The target is a bacterial ASCH domain-containing protein.

Target sequence: MIILPIKRKWYEMILTGEKKEEYREIKPYYKSRFKKVFYMYPHSFIPYGWDVHEVVFRNGYSKESPSFRALCSLDIKTGREEWGAEPGVEYYVLTIKEIIEGTQEGESNGAGQKAKV

Starting minibinder sequence: MSFEEKKEKLLNDLKQKVRNEEITADKGAEILEVEYKALLEDHANGKMSKKEIEVDVETFVGAGYEMMMDIAKEVAAANQ

A model of the two together, with the target as the first chain:
Amino acid sequence: MIILPIKRKWYEMILTGEKKEEYREIKPYYKSRFKKVFYMYPHSFIPYGWDVHEVVFRNGYSKESPSFRALCSLDIKTGREEWGAEPGVEYYVLTIKEIIEGTQEGESNGAGQKAKV
Amino acid sequence: MSFEEKKEKLLNDLKQKVRNEEITADKGAEILEVEYKALLEDHANGKMSKKEIEVDVETFVGAGYEMMMDIAKEVAAANQ
Repeated sequence: MIILPIKRKWYEMILTGEKKEEYREIKPYYKSRFKKVFYMYPHSFIPYGWDVHEVVFRNGYSKESPSFRALCSLDIKTGREEWGAEPGVEYYVLTIKEIIEGTQEGESNGAGQKAKV
Repeated sequence: MSFEEKKEKLLNDLKQKVRNEEITADKGAEILEVEYKALLEDHANGKMSKKEIEVDVETFVGAGYEMMMDIAKEVAAANQ
């Protein structure tokens, strides 16, 4: 399973549909987690890019923190500055295909939750 | 110390080591994962399933790693 922290701004923008992509730096930490779920070329570990899998996005560092699930595809490419990418920099790009109902979304529990700073 | 206090101290000690350039953020995440999982398993005392532990560990370590990466970027910018 993949659980990724996400800052409140991006969390809200994905849920409203304004933001269609989420970004992670190309680091061994993310590579090891993504390669367990997403199909990749066997030696370069570049994602094929067409398979879709569930990712949990959580705004906070506890299991009680607000979260939602999304079906995402994974690519390596540049992102959009208005969505948090640095221009010209390549990322692991998670493309949001669908928001899955049945997470903590219907229970707006922002009070007492710690947000990632 | 309580479990919550141990949890926060572990993360804060690693964040300070990254700020002091004693370890990288990547190394910090490796240490955090190993140490937090052990701390959580001891605290749970057999009352958490394997999946519950995995969810908790991934949540905490993922957020901690991003905090340590942000700190590393701040330090690199300050050294320029």

All structures and effects described here come from computation, and none has been measured by experiment.

The first candidate carries Glu8Met in the binder's first helix, and here the change raises predicted binding. Glu8 hydrogen-bonds to target Tyr61, whereas methionine only grazes the ring. Binder Glu54 and Met67 also lose their packing against target Met1 and Tyr61, respectively. These losses do not explain the gain, though an uncharged side chain may be easier to accommodate beside an aromatic ring. This candidate becomes the current lead.

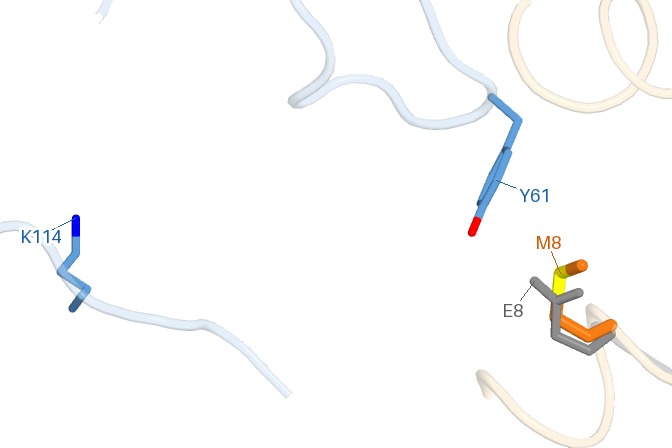
Glu8Met near target Tyr61 and Lys114, with the old side chain in gray, the new one in orange and target residues in blue. Dashes in these pictures mark polar contacts in a single prediction; the discussion ignores those that don't recur across predictions.

In silico, the affinity of the Gly62Val variant declines sharply relative to the current lead. Gly62, in the third helix, makes a backbone hydrogen bond to target Tyr29. Valine keeps it and adds packing against target Pro5 and Tyr29, while binder Asp70 loses its salt bridge to target Lys7. A branched side chain probably crowds a spot where the helix lies close to the target, so glycine stays.

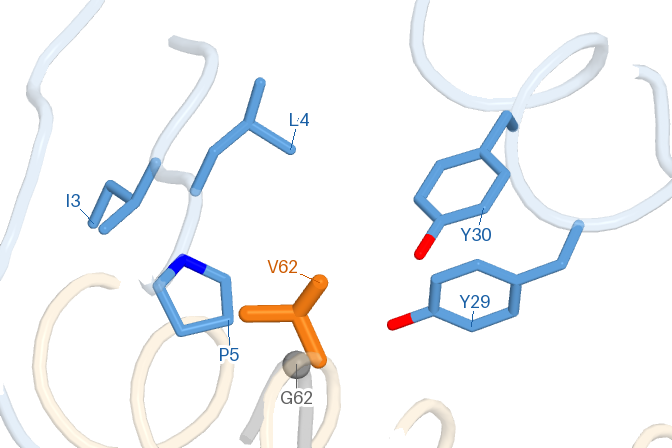
Gly62Val with target Ile3, Pro5, Tyr29 and Tyr30.

When Asp26Val is introduced into the second helix, modelled binding is weakened. Aspartate lightly touches target Lys27 and Pro28, while valine brushes Tyr29 instead. Binder Val61 and Gly62 lose their contacts with that tyrosine, and Glu66 comes off target Pro5. An acidic group may suit this lysine-bordered edge better than a hydrophobic one, and Asp26 is retained.

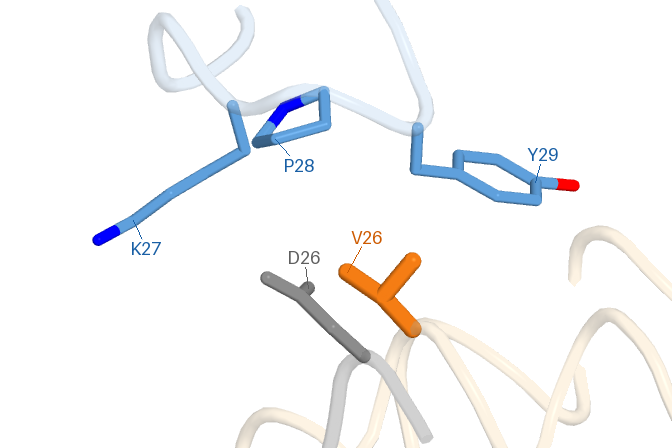
Asp26Val with target Lys27, Pro28 and Tyr29.

Per the model, binding moves downward after Met67Leu in the third helix. Methionine makes only glancing contact with target Tyr61, and leucine packs against it. The closer contact does not account for the decline, although the less flexible leucine might fit its surroundings poorly. The change is dropped.

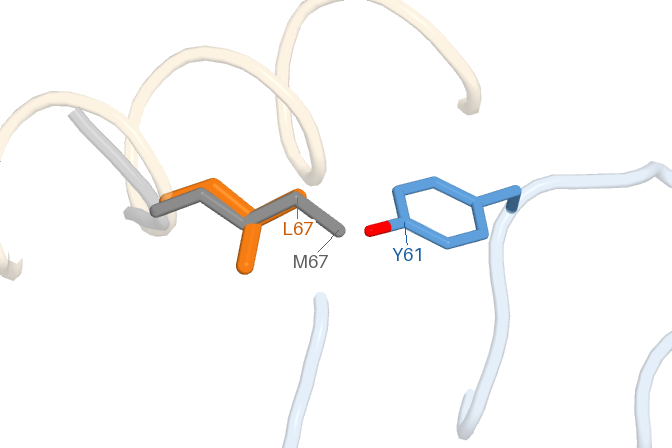
Met67Leu beside target Tyr61.

If Met48Glu is introduced, the predicted verdict is improvement. Met48, in the loop before the third helix, scarcely reaches target Lys63. Glutamate forms a salt bridge with it, and binder Asp56 now packs against the same lysine. Pairing this positive charge plausibly outweighs the loss of the bridge between binder Asp70 and target Lys7. The candidate becomes the current lead.

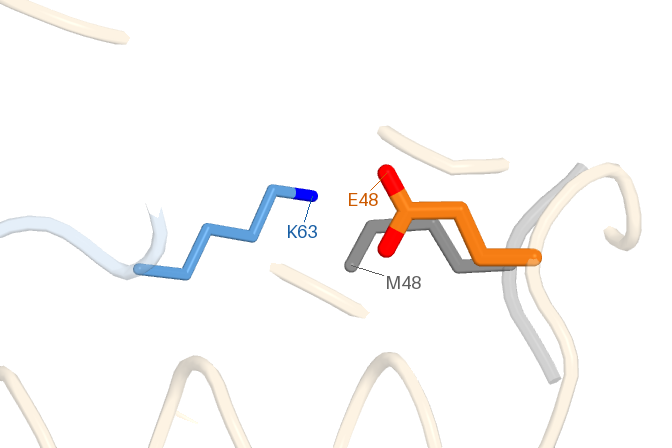
Met48Glu beside target Lys63.

The next change is Glu74Ala in the third helix, which lowers predicted binding. Neither residue has a lasting contact with the target, so the contacts offer no explanation. Removing a negative charge could lessen long-range attraction to the target's lysines and arginines. Glu74 stays.

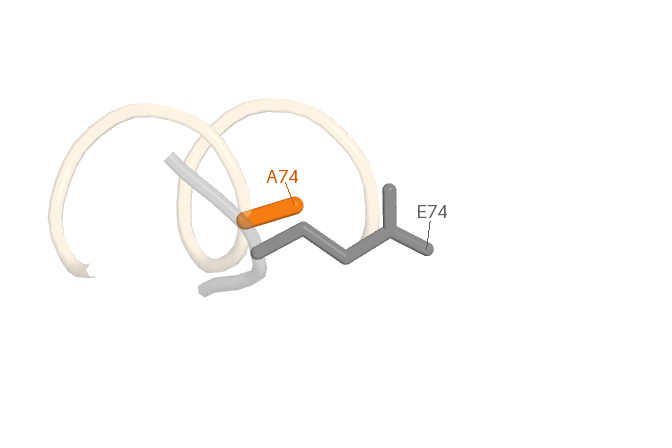
Glu74Ala, with no target residue close enough to be drawn.

For the Lys27Glu variant, altered in the binder's second helix, computed affinity falls below that of the current lead. This position also makes no steady contact before or after, leaving the cause unclear. The result does suggest that adding negative charge is no general recipe, and lysine is kept.

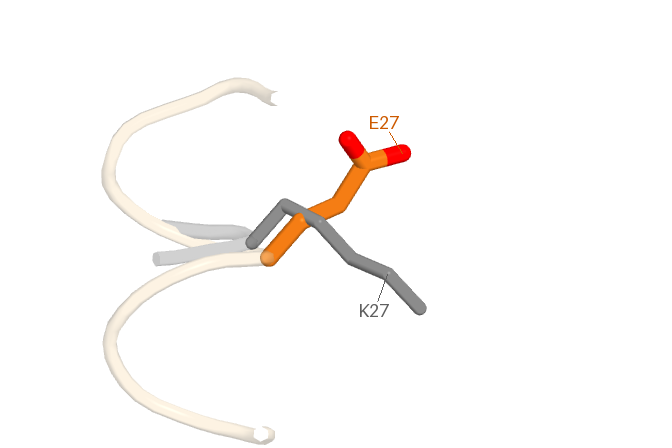
Lys27Glu in the binder, with no target residue near enough to show.

When Asp26Lys + Glu48Leu + Glu66Lys + Lys73Ala is introduced, predicted binding is greatly weakened, and the binder can no longer be placed reliably on the target. In the current lead, Asp26 rests on target Pro28, while Glu48 and Lys73 form salt bridges with target Lys63 and Glu25, respectively. Glu66 bridges to target Arg24, hydrogen-bonds to Tyr30 and packs against Pro5. Removing three charge pairs and putting lysine opposite an arginine is a likely cause, but no single change can be blamed. None is kept.

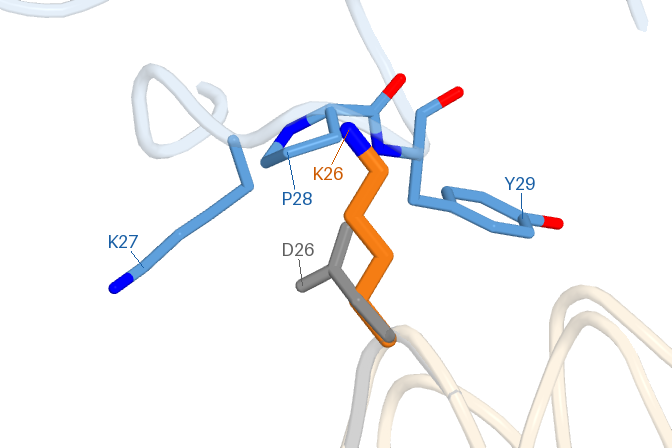
Asp26Lys near target Lys27, Pro28 and Tyr29, with the variant laid onto the earlier design's pose.

According to the model, binding moves neither up nor down after Lys51Glu, early in the third helix. Neither side chain engages the target steadily. Binder Glu58 loses its salt bridge to target Arg33, and Val61 and Gly62 lose contact with target Tyr29, apparently at little net cost. The current lead stands.

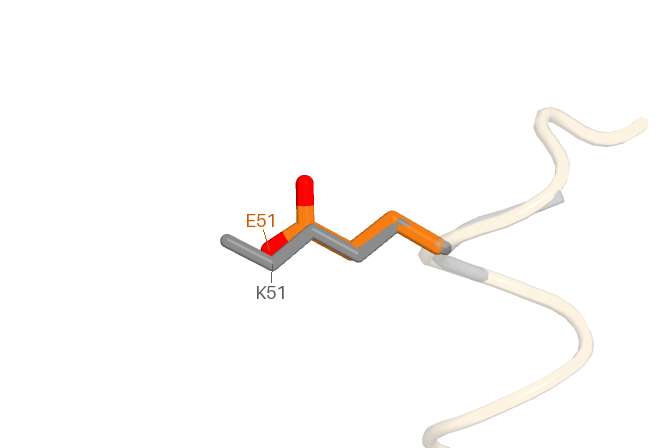
Lys51Glu, with no target residue within drawing range.

If Val55Tyr + Thr59Gln + Ala63Phe + Met69Lys is introduced into the third helix, the expected verdict is severe impairment. Tyr55 keeps valine's packing on target Met1 and Ile3 and adds a hydrogen bond to Arg58. Gln59 preserves threonine's contacts with target Arg58, Tyr61 and Ser62, and also reaches Ile3 and the backbone of Tyr61. Phe63 lies against target Tyr61, as alanine does, while Lys69 trades packing on target Lys27 for a salt bridge to Glu25 and a hydrogen bond to Tyr30.

Elsewhere, binder Asp70 regains its bridge to target Lys7, but Glu48 loses its bridge to Lys63. Three enlarged side chains may overfill a close-fitting surface despite the added contacts, though their individual effects cannot be separated. The set is discarded.

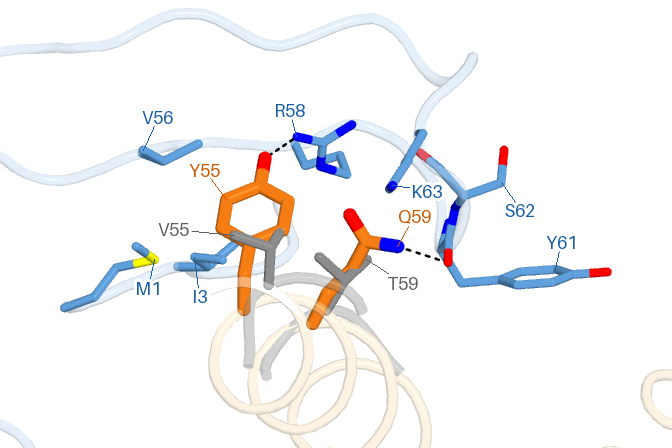
Thr59Gln and Val55Tyr among target Met1, Ile3, Arg58, Tyr61, Ser62 and Lys63.

Here Val55Ile, in the third helix, keeps predicted binding steady. Valine packs against target Met1 and Ile3, and isoleucine against Ile3 alone. This hydrophobic patch seems to accept either branched side chain without rewarding the extra carbon, so valine remains.

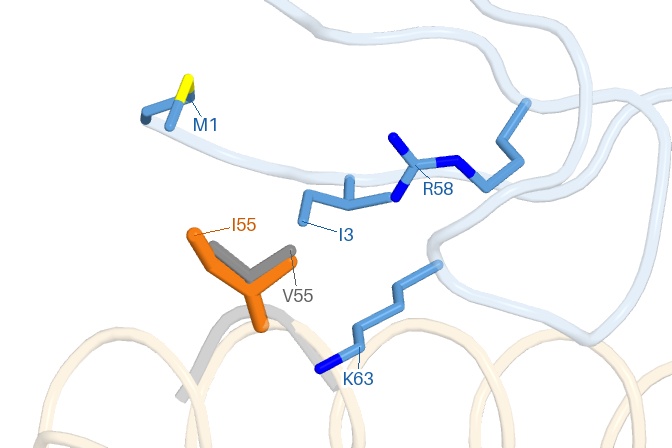
Val55Ile with target Met1, Ile3, Arg58 and Lys63.

In silico, the affinity of the Asp56Gly + Glu58Tyr + Glu66Tyr + Lys73Gln variant drops far below that of the current lead, and no trustworthy bound arrangement emerges. The four original residues, all in the third helix, form salt bridges with target Lys63, Arg33, Arg24 and Glu25, respectively. Their neutral replacements cannot do so, and glycine may also loosen the helix. The result points to the collective value of these charges without ranking them, and all four originals stay.

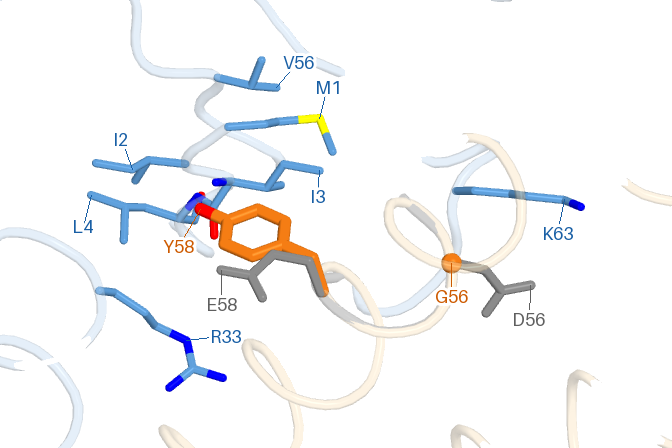
Glu58Tyr and Asp56Gly near target Ile3, Arg33 and Lys63, with the variant superimposed on the earlier design's pose.

When Thr59Gly is introduced into the third helix, modelled binding is much weakened. Threonine hydrogen-bonds to target Arg58 and nestles against Arg58, Tyr61 and Ser62. Glycine only skims target Ile3 and Arg58, and binder Val55 loses its hold on Ile3. Threonine appears to supply both a polar partner and a compact shape that fills this site, and it is retained.

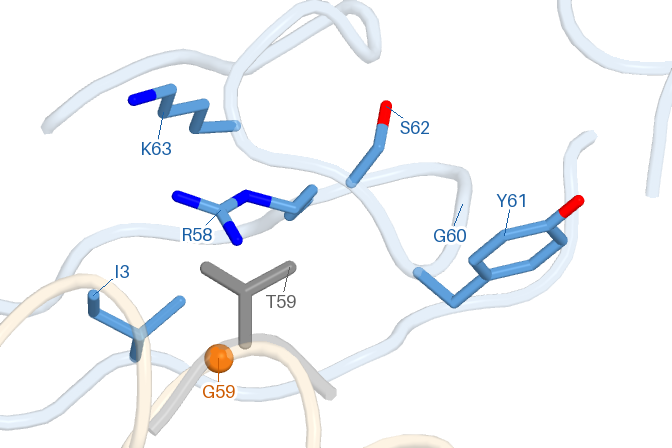
Thr59Gly with target Ile3, Arg58, Tyr61 and Ser62.

Per the model, binding moves upward after Gln16Glu + Lys51Glu + Ile71Val + Ala77Lys. Position 16 lies in the first helix and the others in the third, and none touches the target consistently before or after. The backbone hydrogen bond from binder Gly62 to target Tyr29 disappears, so the contacts leave the gain unexplained. Lys51Glu alone is neutral, which suggests that the other changes or the combination act indirectly, perhaps through the binder's fold or charge distribution. All four pass into the current lead.

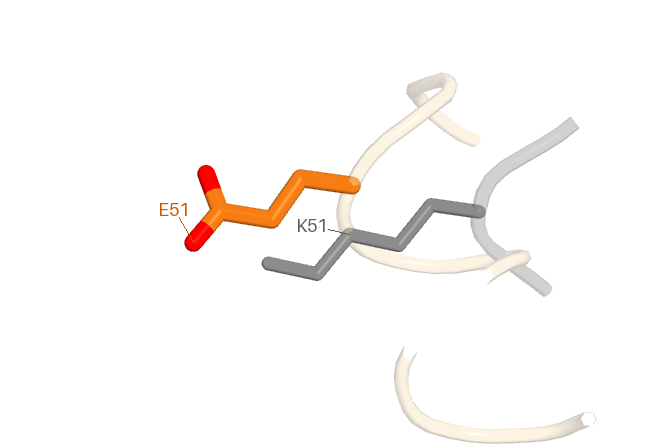
Lys51Glu within the combined variant, with no target residue close enough to appear.

If Tyr65Phe is introduced into the third helix, the computed verdict is essentially no change. Both rings pack against target Tyr29 and Tyr30. Phenylalanine also meets target Lys27, and the hydrogen bond from binder Gly62 to target Tyr29 returns. The ring seems to matter more than the hydroxyl, and with no clear gain, tyrosine stays.

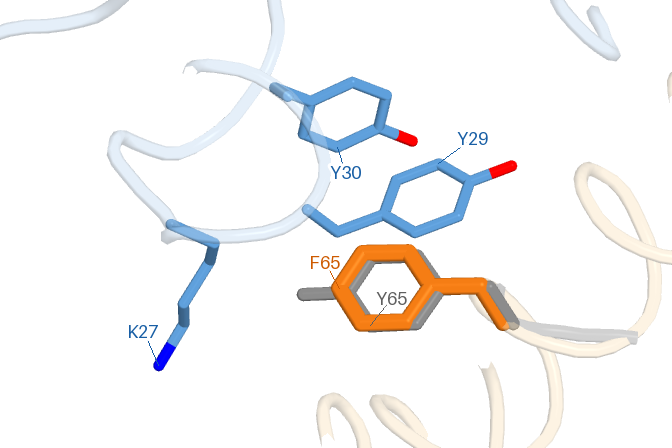
Tyr65Phe with target Lys27, Tyr29 and Tyr30.

Here Ala63Arg, also in the third helix, lowers predicted binding steeply. Alanine sits against target Tyr61, and arginine extends to Pro5 as well. Binder Gly62, Glu66 and Met67 gain contacts, but Met8 loses its packing on target Tyr61 and Glu66 its hydrogen bond to target Tyr30. A long, charged side chain probably disturbs a site suited to a small one, in keeping with the poor showing of the candidate containing Phe63. Alanine is kept.

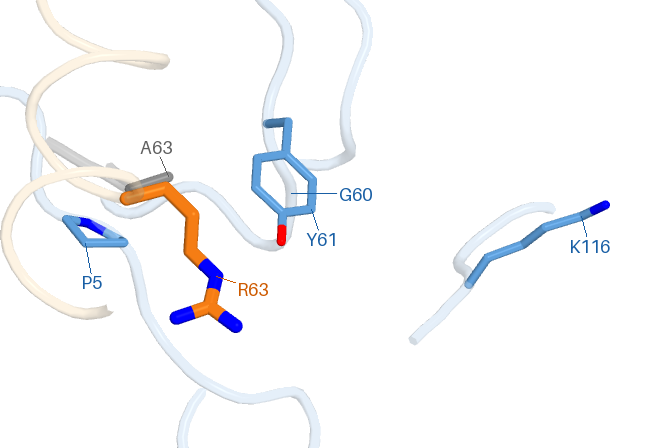
Ala63Arg with target Pro5, Gly60, Tyr61 and Lys116.

The best design overall therefore carries Glu8Met + Gln16Glu + Met48Glu + Lys51Glu + Ile71Val + Ala77Lys. Its predicted binding is far better than that of the starting design, and its interface is modelled with confidence.

Final sequence: MSFEEKKMKLLNDLKEKVRNEEITADKGAEILEVEYKALLEDHANGKESKEEIEVDVETFVGAGYEMMMDVAKEVAKANQ

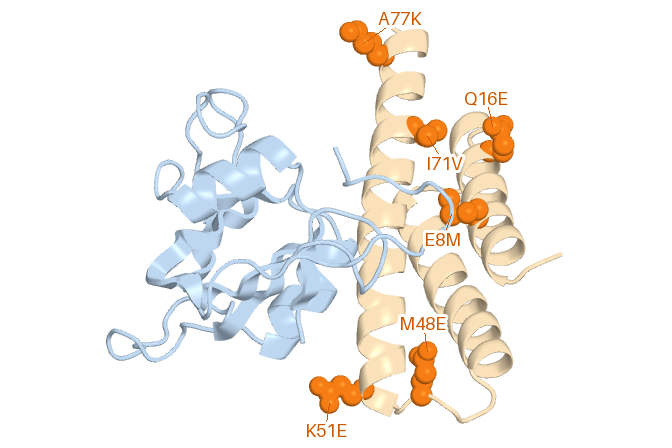
The final complex, with the target in pale blue, the binder in pale orange and side chains that differ from the start as orange spheres.

For this target, the predictions favor a closely fitted third helix. Binder Thr59 supplies a compact hydrogen-bonding side chain at target Arg58, with Gly62 and Ala63 staying small nearby. Position 55 takes valine or isoleucine against target Ile3, and position 65 takes tyrosine or phenylalanine against target Tyr29 and Tyr30. Binder Met8, Phe60 and Ala63 offer nonpolar surface to target Tyr61, while Ala29 and Val61 do the same for target Tyr29.

Around this core, the predictions favor matched polar groups: binder Glu48 and Asp56 at target Lys63, Glu58 at Arg33, Glu66 at Tyr30, Lys73 at Glu25, and Asp26 at the backbone of Tyr29. They disfavor enlarging positions 62 and 63, removing the side chain at 59, placing valine at 26 or leucine at 67, and stripping several salt bridges at once. Binder Lys27 and Glu74 are also best left in place despite lacking steady target contacts, and an added contact is not by itself a sign of stronger predicted binding.